Editing a minibinder against a PRC-barrel domain-containing protein

The target, a PRC-barrel domain-containing protein from Streptosporangiaceae: MLPGRVLDVSALIDIAVAKTEYSRSIAAMCLFRGGGICIPATGLAAVLSISPISTQVELFELVTTPGVKIDDFTHGKVGEIAEILDGSRDITAGHVVWCARSTKWPILTDRGGELVQYDQHITIDPLP

The starting design, a 64-residue minibinder: MKIKITKEELLDMYPDISDSFFISFSKALDEVLDDDGYIEVSEEELERLEKVFKLVEKWEKRNR

This is the structural model for those sequences.
């Protein structure tokens, strides 16, 4: 069985505007046969804030698809995310890493080299 | 109930999806083939796949 994926900001953008076909194909496989898709709410908010309405509609259709879960940024996880960040202000990176720890799924991202600095045990599925 | 289909049969069910998407998705399918080159799919999995591919079709039409 294919593991699910945690989607970083770059993967959400790749899905929404098809910079490549990679994120769409992996997401489709994860939803078809895998453990599903996890989207950190902080990353989703970041993408929506810079996206035209047509792209926002595409992302909303993705997140309402069965098997896709938005991981909320709740007070119960802020301490661990702050510990992951260790002085960084990059909240989306901290939240993405937290989701990867929680699900044990690879992160679909173009910044895997940066993310592993927060936690060397996470698995990266790099965008091409 | 599960059925066995080939990769080609599965991909032929959705002829309106772009060749570039199929090349990428076909590579991912190679990782889930059984020893005989078949994919076992349940009715639930086919329903999920249909929903996913309809989403992909919408994305491609909007991105032109």
């Amino acid at each position: 069985m294919l593991p699910g994926r945690v989607l970083d900001v770059s993967a959400l953008i790749d899905i929404a505007v098809a910079k490549t076909e990679y994120s769409r194909s992996i997401a489709a496989m994860c939803l078809f046969r895998g453990g599903g898709i996890c989207i950190p709410a902080t990353g989703l908010a970041a993408v929506l804030s810079i996206s035209p309405i047509s792209t926002q509609v595409e992302l909303f259709e993705l997140v309402t698809t069965p098997g896709v879960k938005i991981d909320d940024f709740t007070h119960g996880k802020v301490g661990e995310i702050a510990e992951i960040l260790d002085g960084s202000r990059d909240i989306t990176a901290g939240h993405v890493v937290w989701c990867a720890r929680s699900t044990k799924w690879p992160i679909l991202t173009d910044r895997g080299g940066e993310l592993v600095q927060y936690d060397q045990h996470i698995t990266i599925d790099p965008l091409p | 109930m599960k059925i066995k289909i080939t990769k080609e049969e599965l991909l032929d069910m959705y002829p309106d999806i772009s060749d570039s998407f199929f090349i990428s998705f076909s590579k991912a399918l190679d990782e889930v083939l059984d020893d005989d080159g078949y994919i076992e799919v349940s009715e639930e999995e086919l329903e999920r796949l249909e929903k996913v591919f309809k989403l992909v079709e919408k994305w491609e039409k909007r991105n032109r």

The site is mostly helical. Target Ala28, Met29, Leu31 and Phe32 form a hydrophobic patch beside Arg33. Further along the target lie Ser25, Arg24 and Glu21, then Ile15 and Leu62 near the acidic Glu58 and Glu61. The binder meets this surface mainly with its second and third helices and second strand.

Every structure and binding outcome here is computed, and none is measured. Edits always name binder residues, and each round modifies the running best, initially the starting design.

Round 1. Is the variant with Leu29Ile and Glu45Asp predicted to be the better binder?

Prediction: No, worse. Binder Leu29, in helix 2, rests against target Met29, while Glu45, in helix 3, contacts target Phe32 and forms a salt bridge with Arg33. The variant cannot be placed reliably. Altered branching or a shorter acid could spoil the fit, and neither edit is kept.

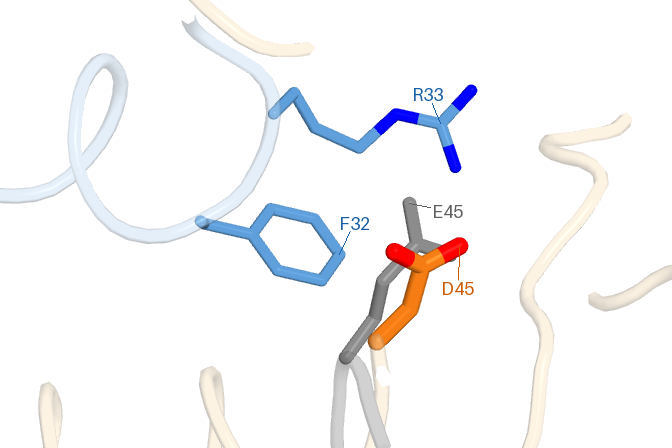
Glu45Asp beside target Phe32 and Arg33, with the old side chain gray, the new one orange and target residues blue. Each close-up shows one of several predicted models, with close polar atoms joined by dashes; the text follows the consensus of the predictions, so the two can differ.

Round 2. If we make Lys58Arg, do we lose predicted affinity?

Prediction: No, it stays about level. Binder Lys58, in helix 3, only grazes target Glu61, whereas arginine forms a salt bridge with it. The added pairing brings no clear benefit, so the starting design stays.

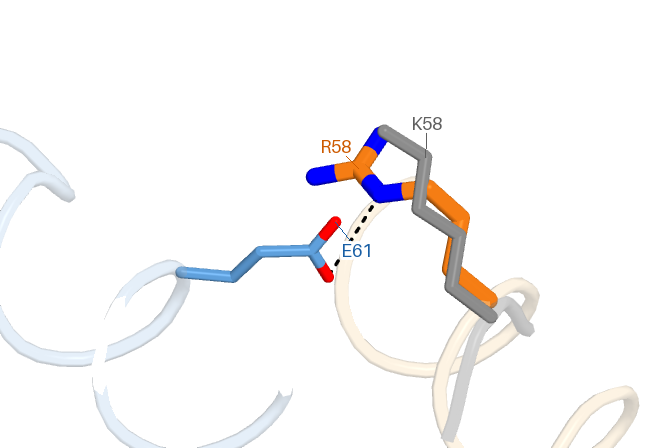
Lys58Arg beside target Glu61.

Round 3. Assume Arg48Ile is introduced. Is binding predicted to drop?

Prediction: Yes, it drops. Binder Arg48, in helix 3, hydrogen-bonds to the backbone of target Leu31 and Phe32. With isoleucine, the binder's placement is uncertain. A branched, nonpolar side chain may be ill suited beside these polar backbone groups, and arginine stays.

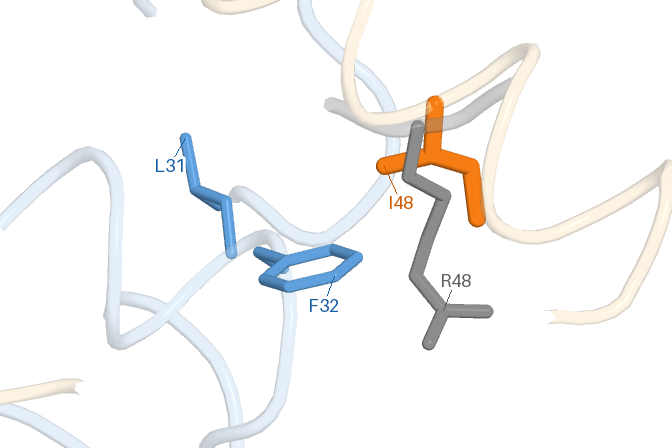
Arg48Ile with target Leu31 and Phe32.

Round 4. Do Ile39Gln and Arg48Gly leave the target bound more firmly, as modelled, than the running best does?

Prediction: No, less firmly. Binder Ile39, in strand 2, only brushes target Arg33. Glycine removes the side chain at binder position 48 and may loosen helix 3. No dependable complex emerges, so the cause is unresolved and both edits are dropped.

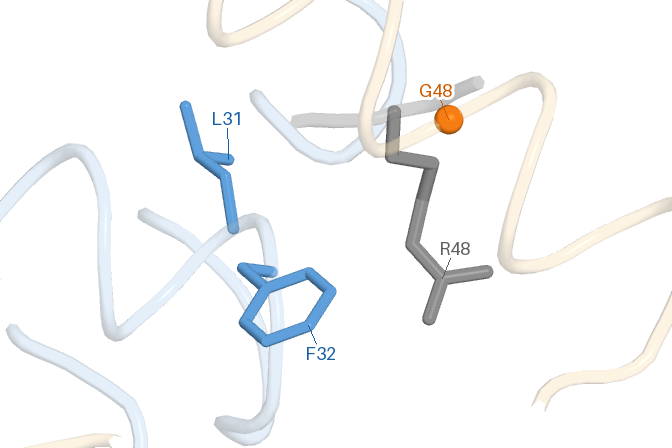
Arg48Gly with target Leu31 and Phe32.

Round 5. Is the variant with Phe21Val, Glu40Gly and Arg62Lys predicted to bind better?

Prediction: No, worse. Binder Phe21, in helix 2, lies against target Arg24 and Ser25. Binder Glu40, in strand 2, makes a backbone hydrogen bond with target Arg33, and binder Arg62, in helix 3, pairs with target Glu61. The variant has no reliable placement and is set aside. Lost aromatic packing or a floppier strand might contribute.

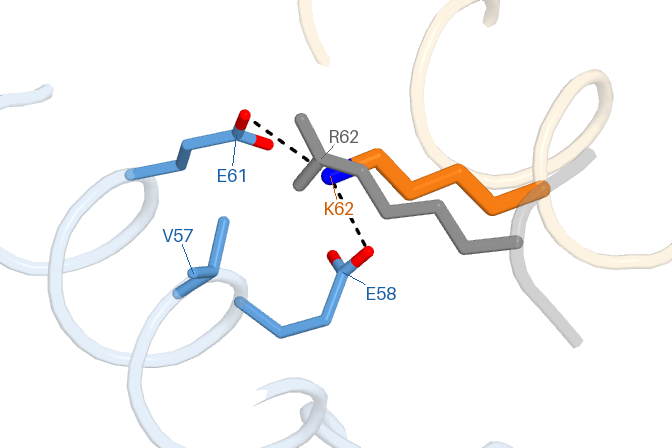
Arg62Lys with target Val57, Glu58 and Glu61.

Round 6. If we make Trp59Ile, do we lose predicted affinity?

Prediction: No, we gain it. Binder Trp59, in helix 3, touches target Ile15, Arg24, Glu58 and Leu62, of which isoleucine retains Ile15 and Glu58. Binder Val56 and Glu60 now reach target Arg24, and Glu60 no longer sits near the like-charged target Glu21, although binder Ser20 loses its hydrogen bond there. The smaller hydrophobe may let the helix settle more comfortably. This becomes the running best.

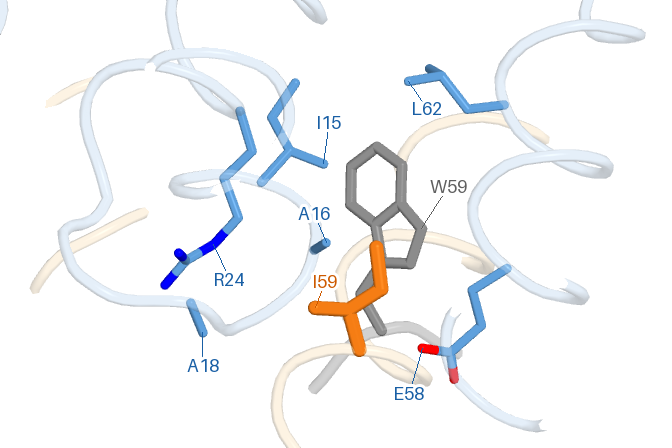
Trp59Ile among target Ile15, Arg24, Glu58 and Leu62.

Round 7. Assume Phe25Asp is introduced. Is binding predicted to drop?

Prediction: Yes, sharply. Binder Phe25, in helix 2, covers target Ala28 and Met29, and the variant finds no convincing fit. Replacing that ring with a charge probably sacrifices hydrophobic packing and adds the cost of stripping water from an acid. Phenylalanine stays.

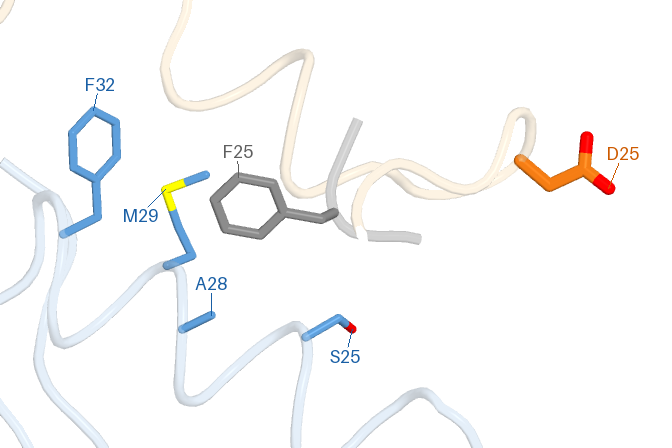
Phe25Asp, laid onto the earlier design's pose, with target Ser25, Ala28, Met29 and Phe32.

Round 8. Is Ser20Asp expected to leave the target bound more firmly than the running best does?

Prediction: Yes, more firmly. At this helix 2 position, both residues touch target Glu21, but aspartate brings like charges together. Binder Leu55 also loses contact with target Glu58. The contacts do not explain the gain, but the edit is carried forward.

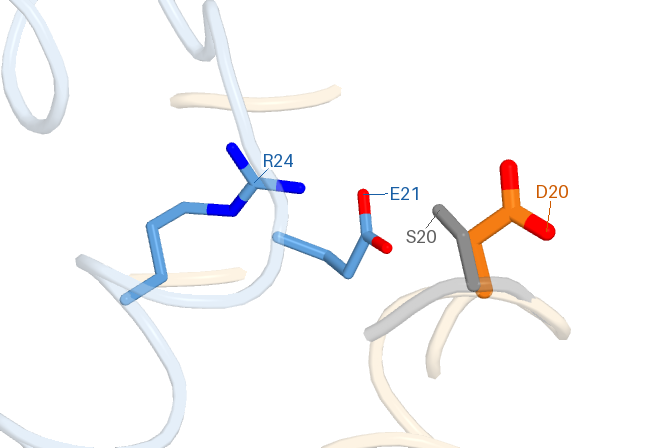
Ser20Asp with target Glu21 and Arg24.

Round 9. Is the Lys58Arg variant predicted to be the better binder on this background?

Prediction: No, worse. Arginine turns faint contacts with target Glu58 and Glu61 into salt bridges. Binder Ile59 gains contact with target Ala16, while binder Asn63 loses its hydrogen bond to that residue's backbone. This trade may offset the charge pairing, and the edit is dropped.

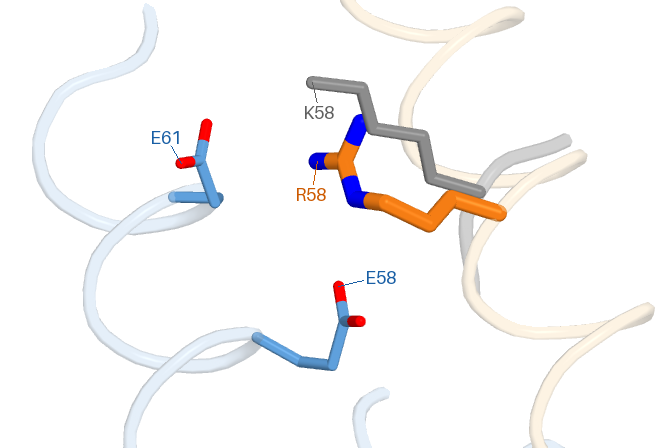
Lys58Arg with target Glu58 and Glu61.

Round 10. If we make Lys58Arg and Ile59Ser, do we lose predicted affinity?

Prediction: Yes, it falls steeply. The variant cannot be positioned with confidence. Since Lys58Arg alone costs less on the same design, serine appears to add damage, probably because a small polar group cannot replace isoleucine against target Ile15. Neither edit is kept.

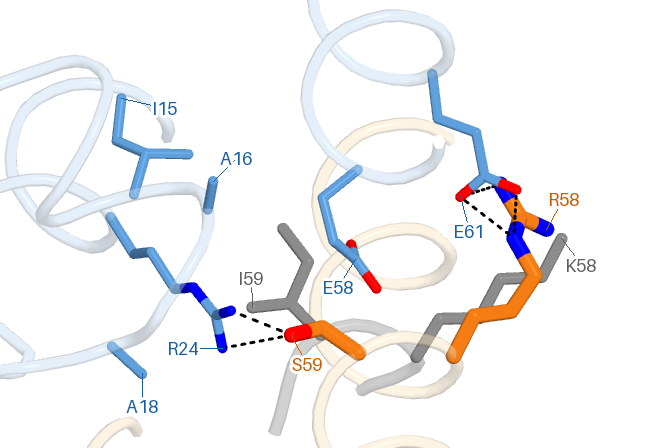
Ile59Ser and Lys58Arg with target Ile15, Glu58 and Glu61.

Round 11. Assume Ala28Leu, Glu40Asp and Lys58Arg are introduced. Is binding predicted to drop?

Prediction: No, it rises greatly. In helix 2, binder Ala28 reaches only target Met29, whereas leucine also meets target Ser25 and Ile26. Binder Asp40 preserves the backbone hydrogen bond with target Arg33, and binder Arg58 forms salt bridges with target Glu58 and Glu61. Fuller hydrophobic packing is a plausible contributor, though its effect is not isolated. All three edits enter the running best.

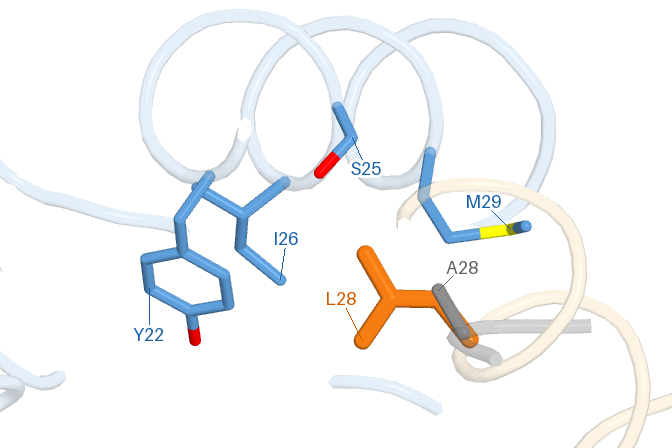
Ala28Leu with target Tyr22, Ser25, Ile26 and Met29.

Round 12. Does Leu28Lys leave the target bound more firmly, as modelled, than the running best does?

Prediction: No, less firmly. Lysine still touches target Ser25, Ile26 and Met29, and new contacts appear elsewhere, including binder Phe21 against target Ala28. The likely problem is a charge in largely nonpolar surroundings, so reaching the same neighbours may not be enough. Leucine stays.

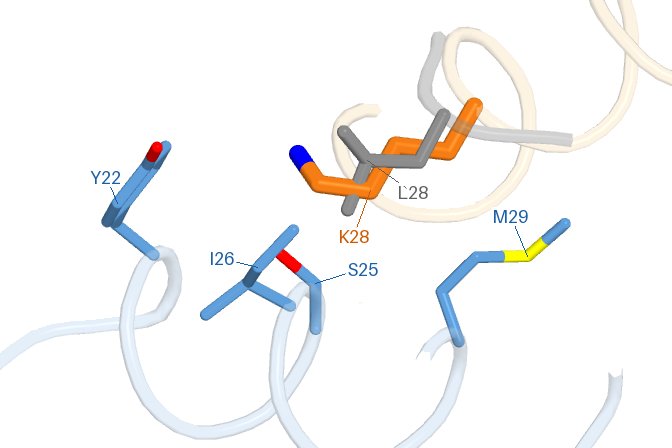
Leu28Lys with target Tyr22, Ser25, Ile26 and Met29.

Round 13. Is the variant with Asp40Glu, Arg58Lys and Asn63His predicted to bind better?

Prediction: No, worse. Binder position 40 keeps its backbone bond, while Lys58 pairs with target Glu61 but gives up target Glu58. Near the binder's end, His63 retains target Val17, loses Ala18 and hydrogen-bonds to the backbone of Ala16. Either loss could matter, and all three edits are discarded.

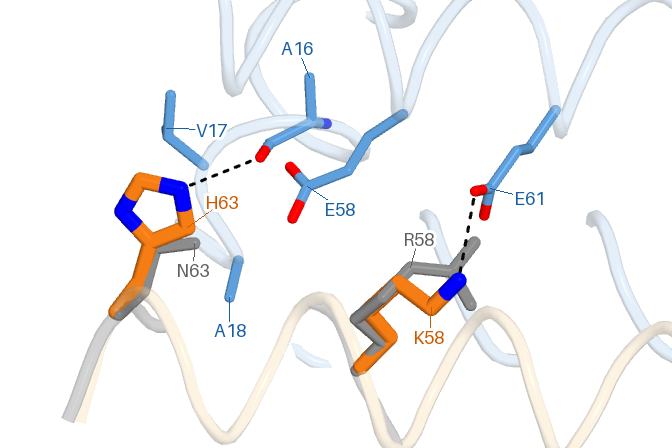
Asn63His and Arg58Lys with target Ala16, Val17, Ala18, Glu58 and Glu61.

Round 14. If we make Val52Ala and Phe53Leu, do we lose predicted affinity?

Prediction: No, we gain it. In helix 3, binder Ala52 keeps valine's contacts with target Ala28 and Leu31. Binder Phe53 skims target Ala28, while its replacement has no lasting target contact. Binder Arg48 now also leans on target Leu31. Less bulk may let the helix sit closer, but the credit belongs to the pair, and both are carried forward.

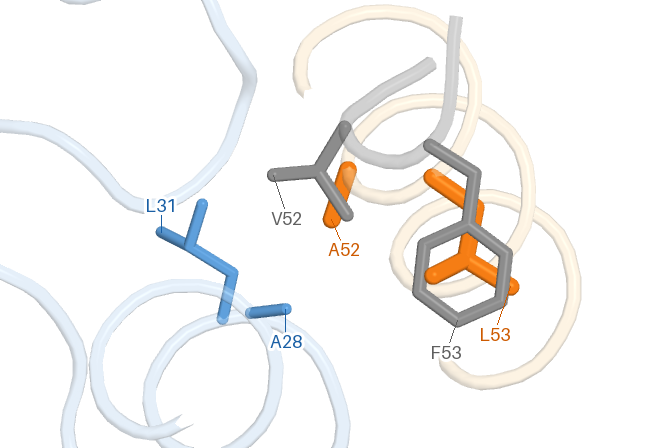
Val52Ala and Phe53Leu with target Ala28 and Leu31.

Round 15. Assume Arg58Lys and Ile59Trp are introduced. Is binding predicted to drop?

Prediction: Yes, by a wide margin. Lysine loses the salt bridge to target Glu58, and tryptophan trades target Ala18 for Arg24 and Leu62. Binder Arg62 gains a bridge to target Glu61, but binder Glu45 loses contact with target Phe32. Excess bulk would agree with round 6, though lysine may share the blame. Both edits are dropped.

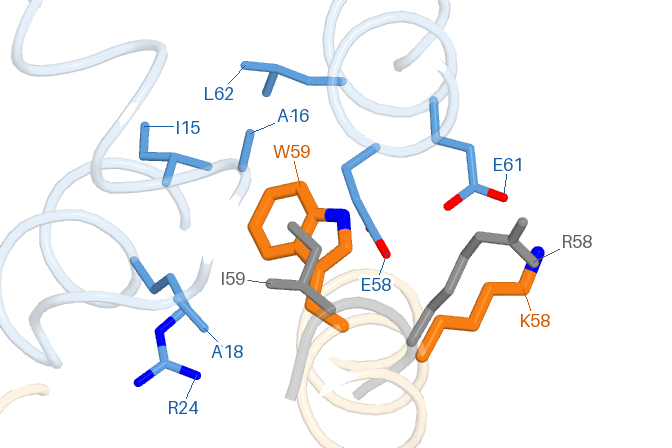
Ile59Trp and Arg58Lys with target Ile15, Arg24, Glu58, Glu61 and Leu62.

Round 16. Are Ile17Leu, Asp36Glu and Arg62Ser expected to leave the target bound more firmly than the running best does?

Prediction: No, about as firmly. Binder positions 17 and 36 lie in loops without persistent target contact, before or after. Binder Ser62 replaces a salt bridge to target Glu58 with a hydrogen bond, and binder Ser24 and Leu55 gain contact with target Glu21 and Thr65, respectively. The charge at position 62 seems dispensable here, but the running best is unchanged.

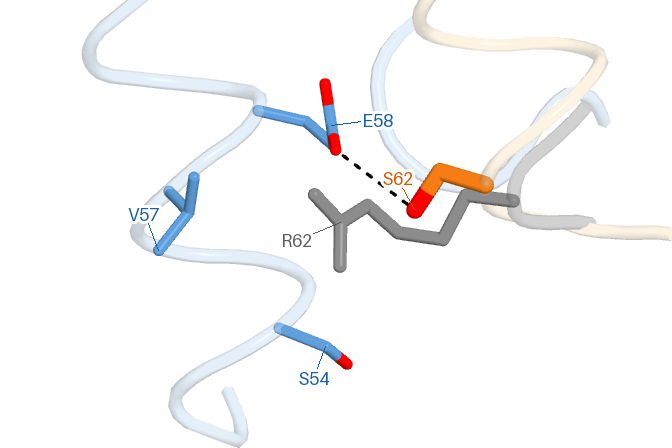
Arg62Ser with target Ser54, Val57 and Glu58.

Round 17. Is the variant with Asp40Leu and Glu45Lys predicted to be the better binder?

Prediction: No, far worse. Target Arg33 loses both its backbone hydrogen bond with binder position 40 and its salt bridge with position 45. Binder Ile5, Ile39 and Arg48 also lose packing against this stretch of the target. Lysine may repel the target arginine, although the edits are not tested separately. Neither is kept.

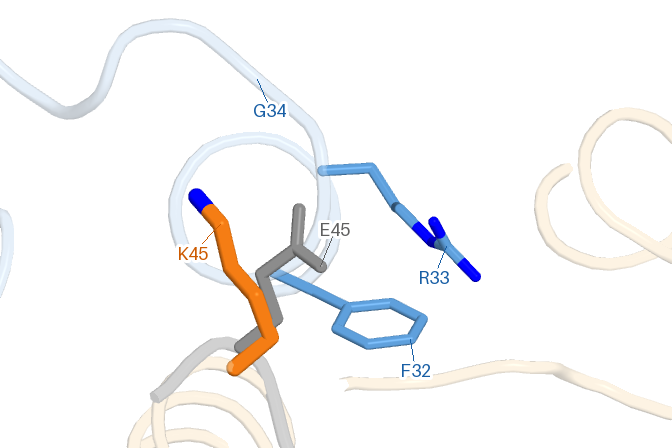
Glu45Lys with target Phe32, Arg33 and Gly34.

Round 18. If we make Arg48Asn, do we lose predicted affinity?

Prediction: No, it is roughly kept. Asparagine makes only glancing contact with target Leu31 and Phe32, so arginine's hydrogen bonds appear unnecessary in this design. Set beside round 3, this suggests that polarity may matter more than reach, though the backgrounds differ. Arginine stays.

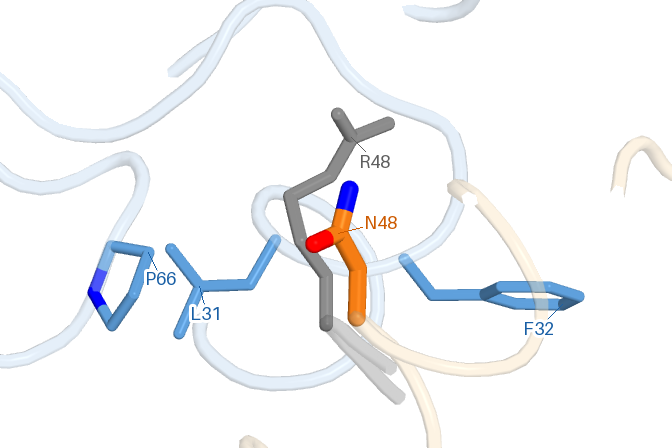
Arg48Asn with target Leu31, Phe32 and Pro66.

Round 19. Assume Val41Ala and Glu47Lys are introduced. Is binding predicted to drop?

Prediction: No, it stays about level. In strand 2, binder Ala41 meets target Phe32 as valine does. Binder position 47, in helix 3, makes no sustained target contact with either charge, which may explain the tolerance. The edits are not adopted.

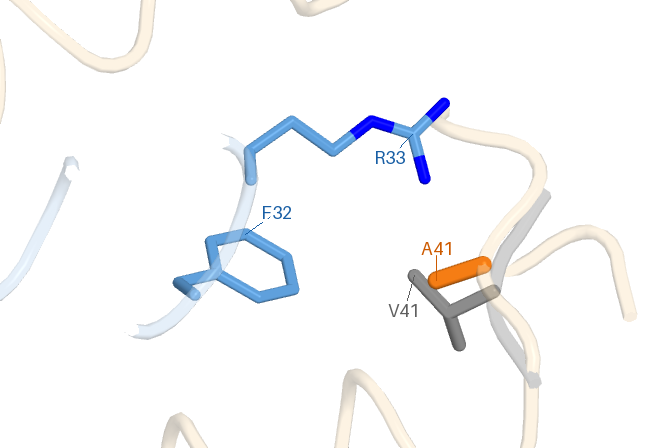
Val41Ala with target Phe32 and Arg33.

The overall best is the design from round 14, predicted to bind far better than the start, with a confidently modelled interface. It carries Ser20Asp, Ala28Leu, Glu40Asp, Val52Ala, Phe53Leu, Lys58Arg and Trp59Ile.

Its sequence: MKIKITKEELLDMYPDISDDFFISFSKLLDEVLDDDGYIDVSEEELERLEKALKLVERIEKRNR

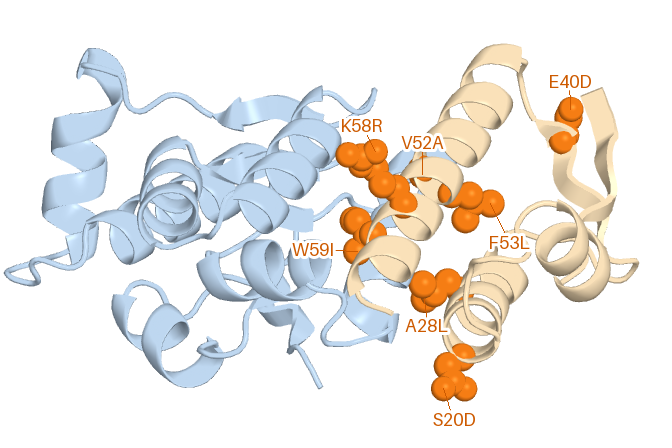
The whole final complex, with the target pale blue, the binder pale orange and side chains that differ from the start as orange spheres.

The predictions favor a hydrophobic face on binder helix 2, with Phe25 and Leu28 covering the area around target Met29. On helix 3, they favor a medium-sized hydrophobe, Ile59, against target Ile15, and the smaller Ala52 and Leu53 as a pair. Binder Leu29, Val41 and Leu49 supply nonpolar contact with target Phe32, though their individual importance is unresolved.

Around this core, the favored designs engage target Arg33 through an acidic Glu45 and a backbone hydrogen bond at binder position 40. Binder position 48 accepts polar arginine or asparagine, position 62 tolerates serine, and Asp20 is favored for reasons the contacts leave open. Binder Arg58 faces the target's acidic patch but brings no predicted gain when introduced alone, so an extra salt bridge is no guarantee of improvement.

The predictions argue against aspartate at binder position 25, lysine at 28, isoleucine at 48, either bulky tryptophan or small polar serine at 59, and combinations that break the contacts with target Arg33.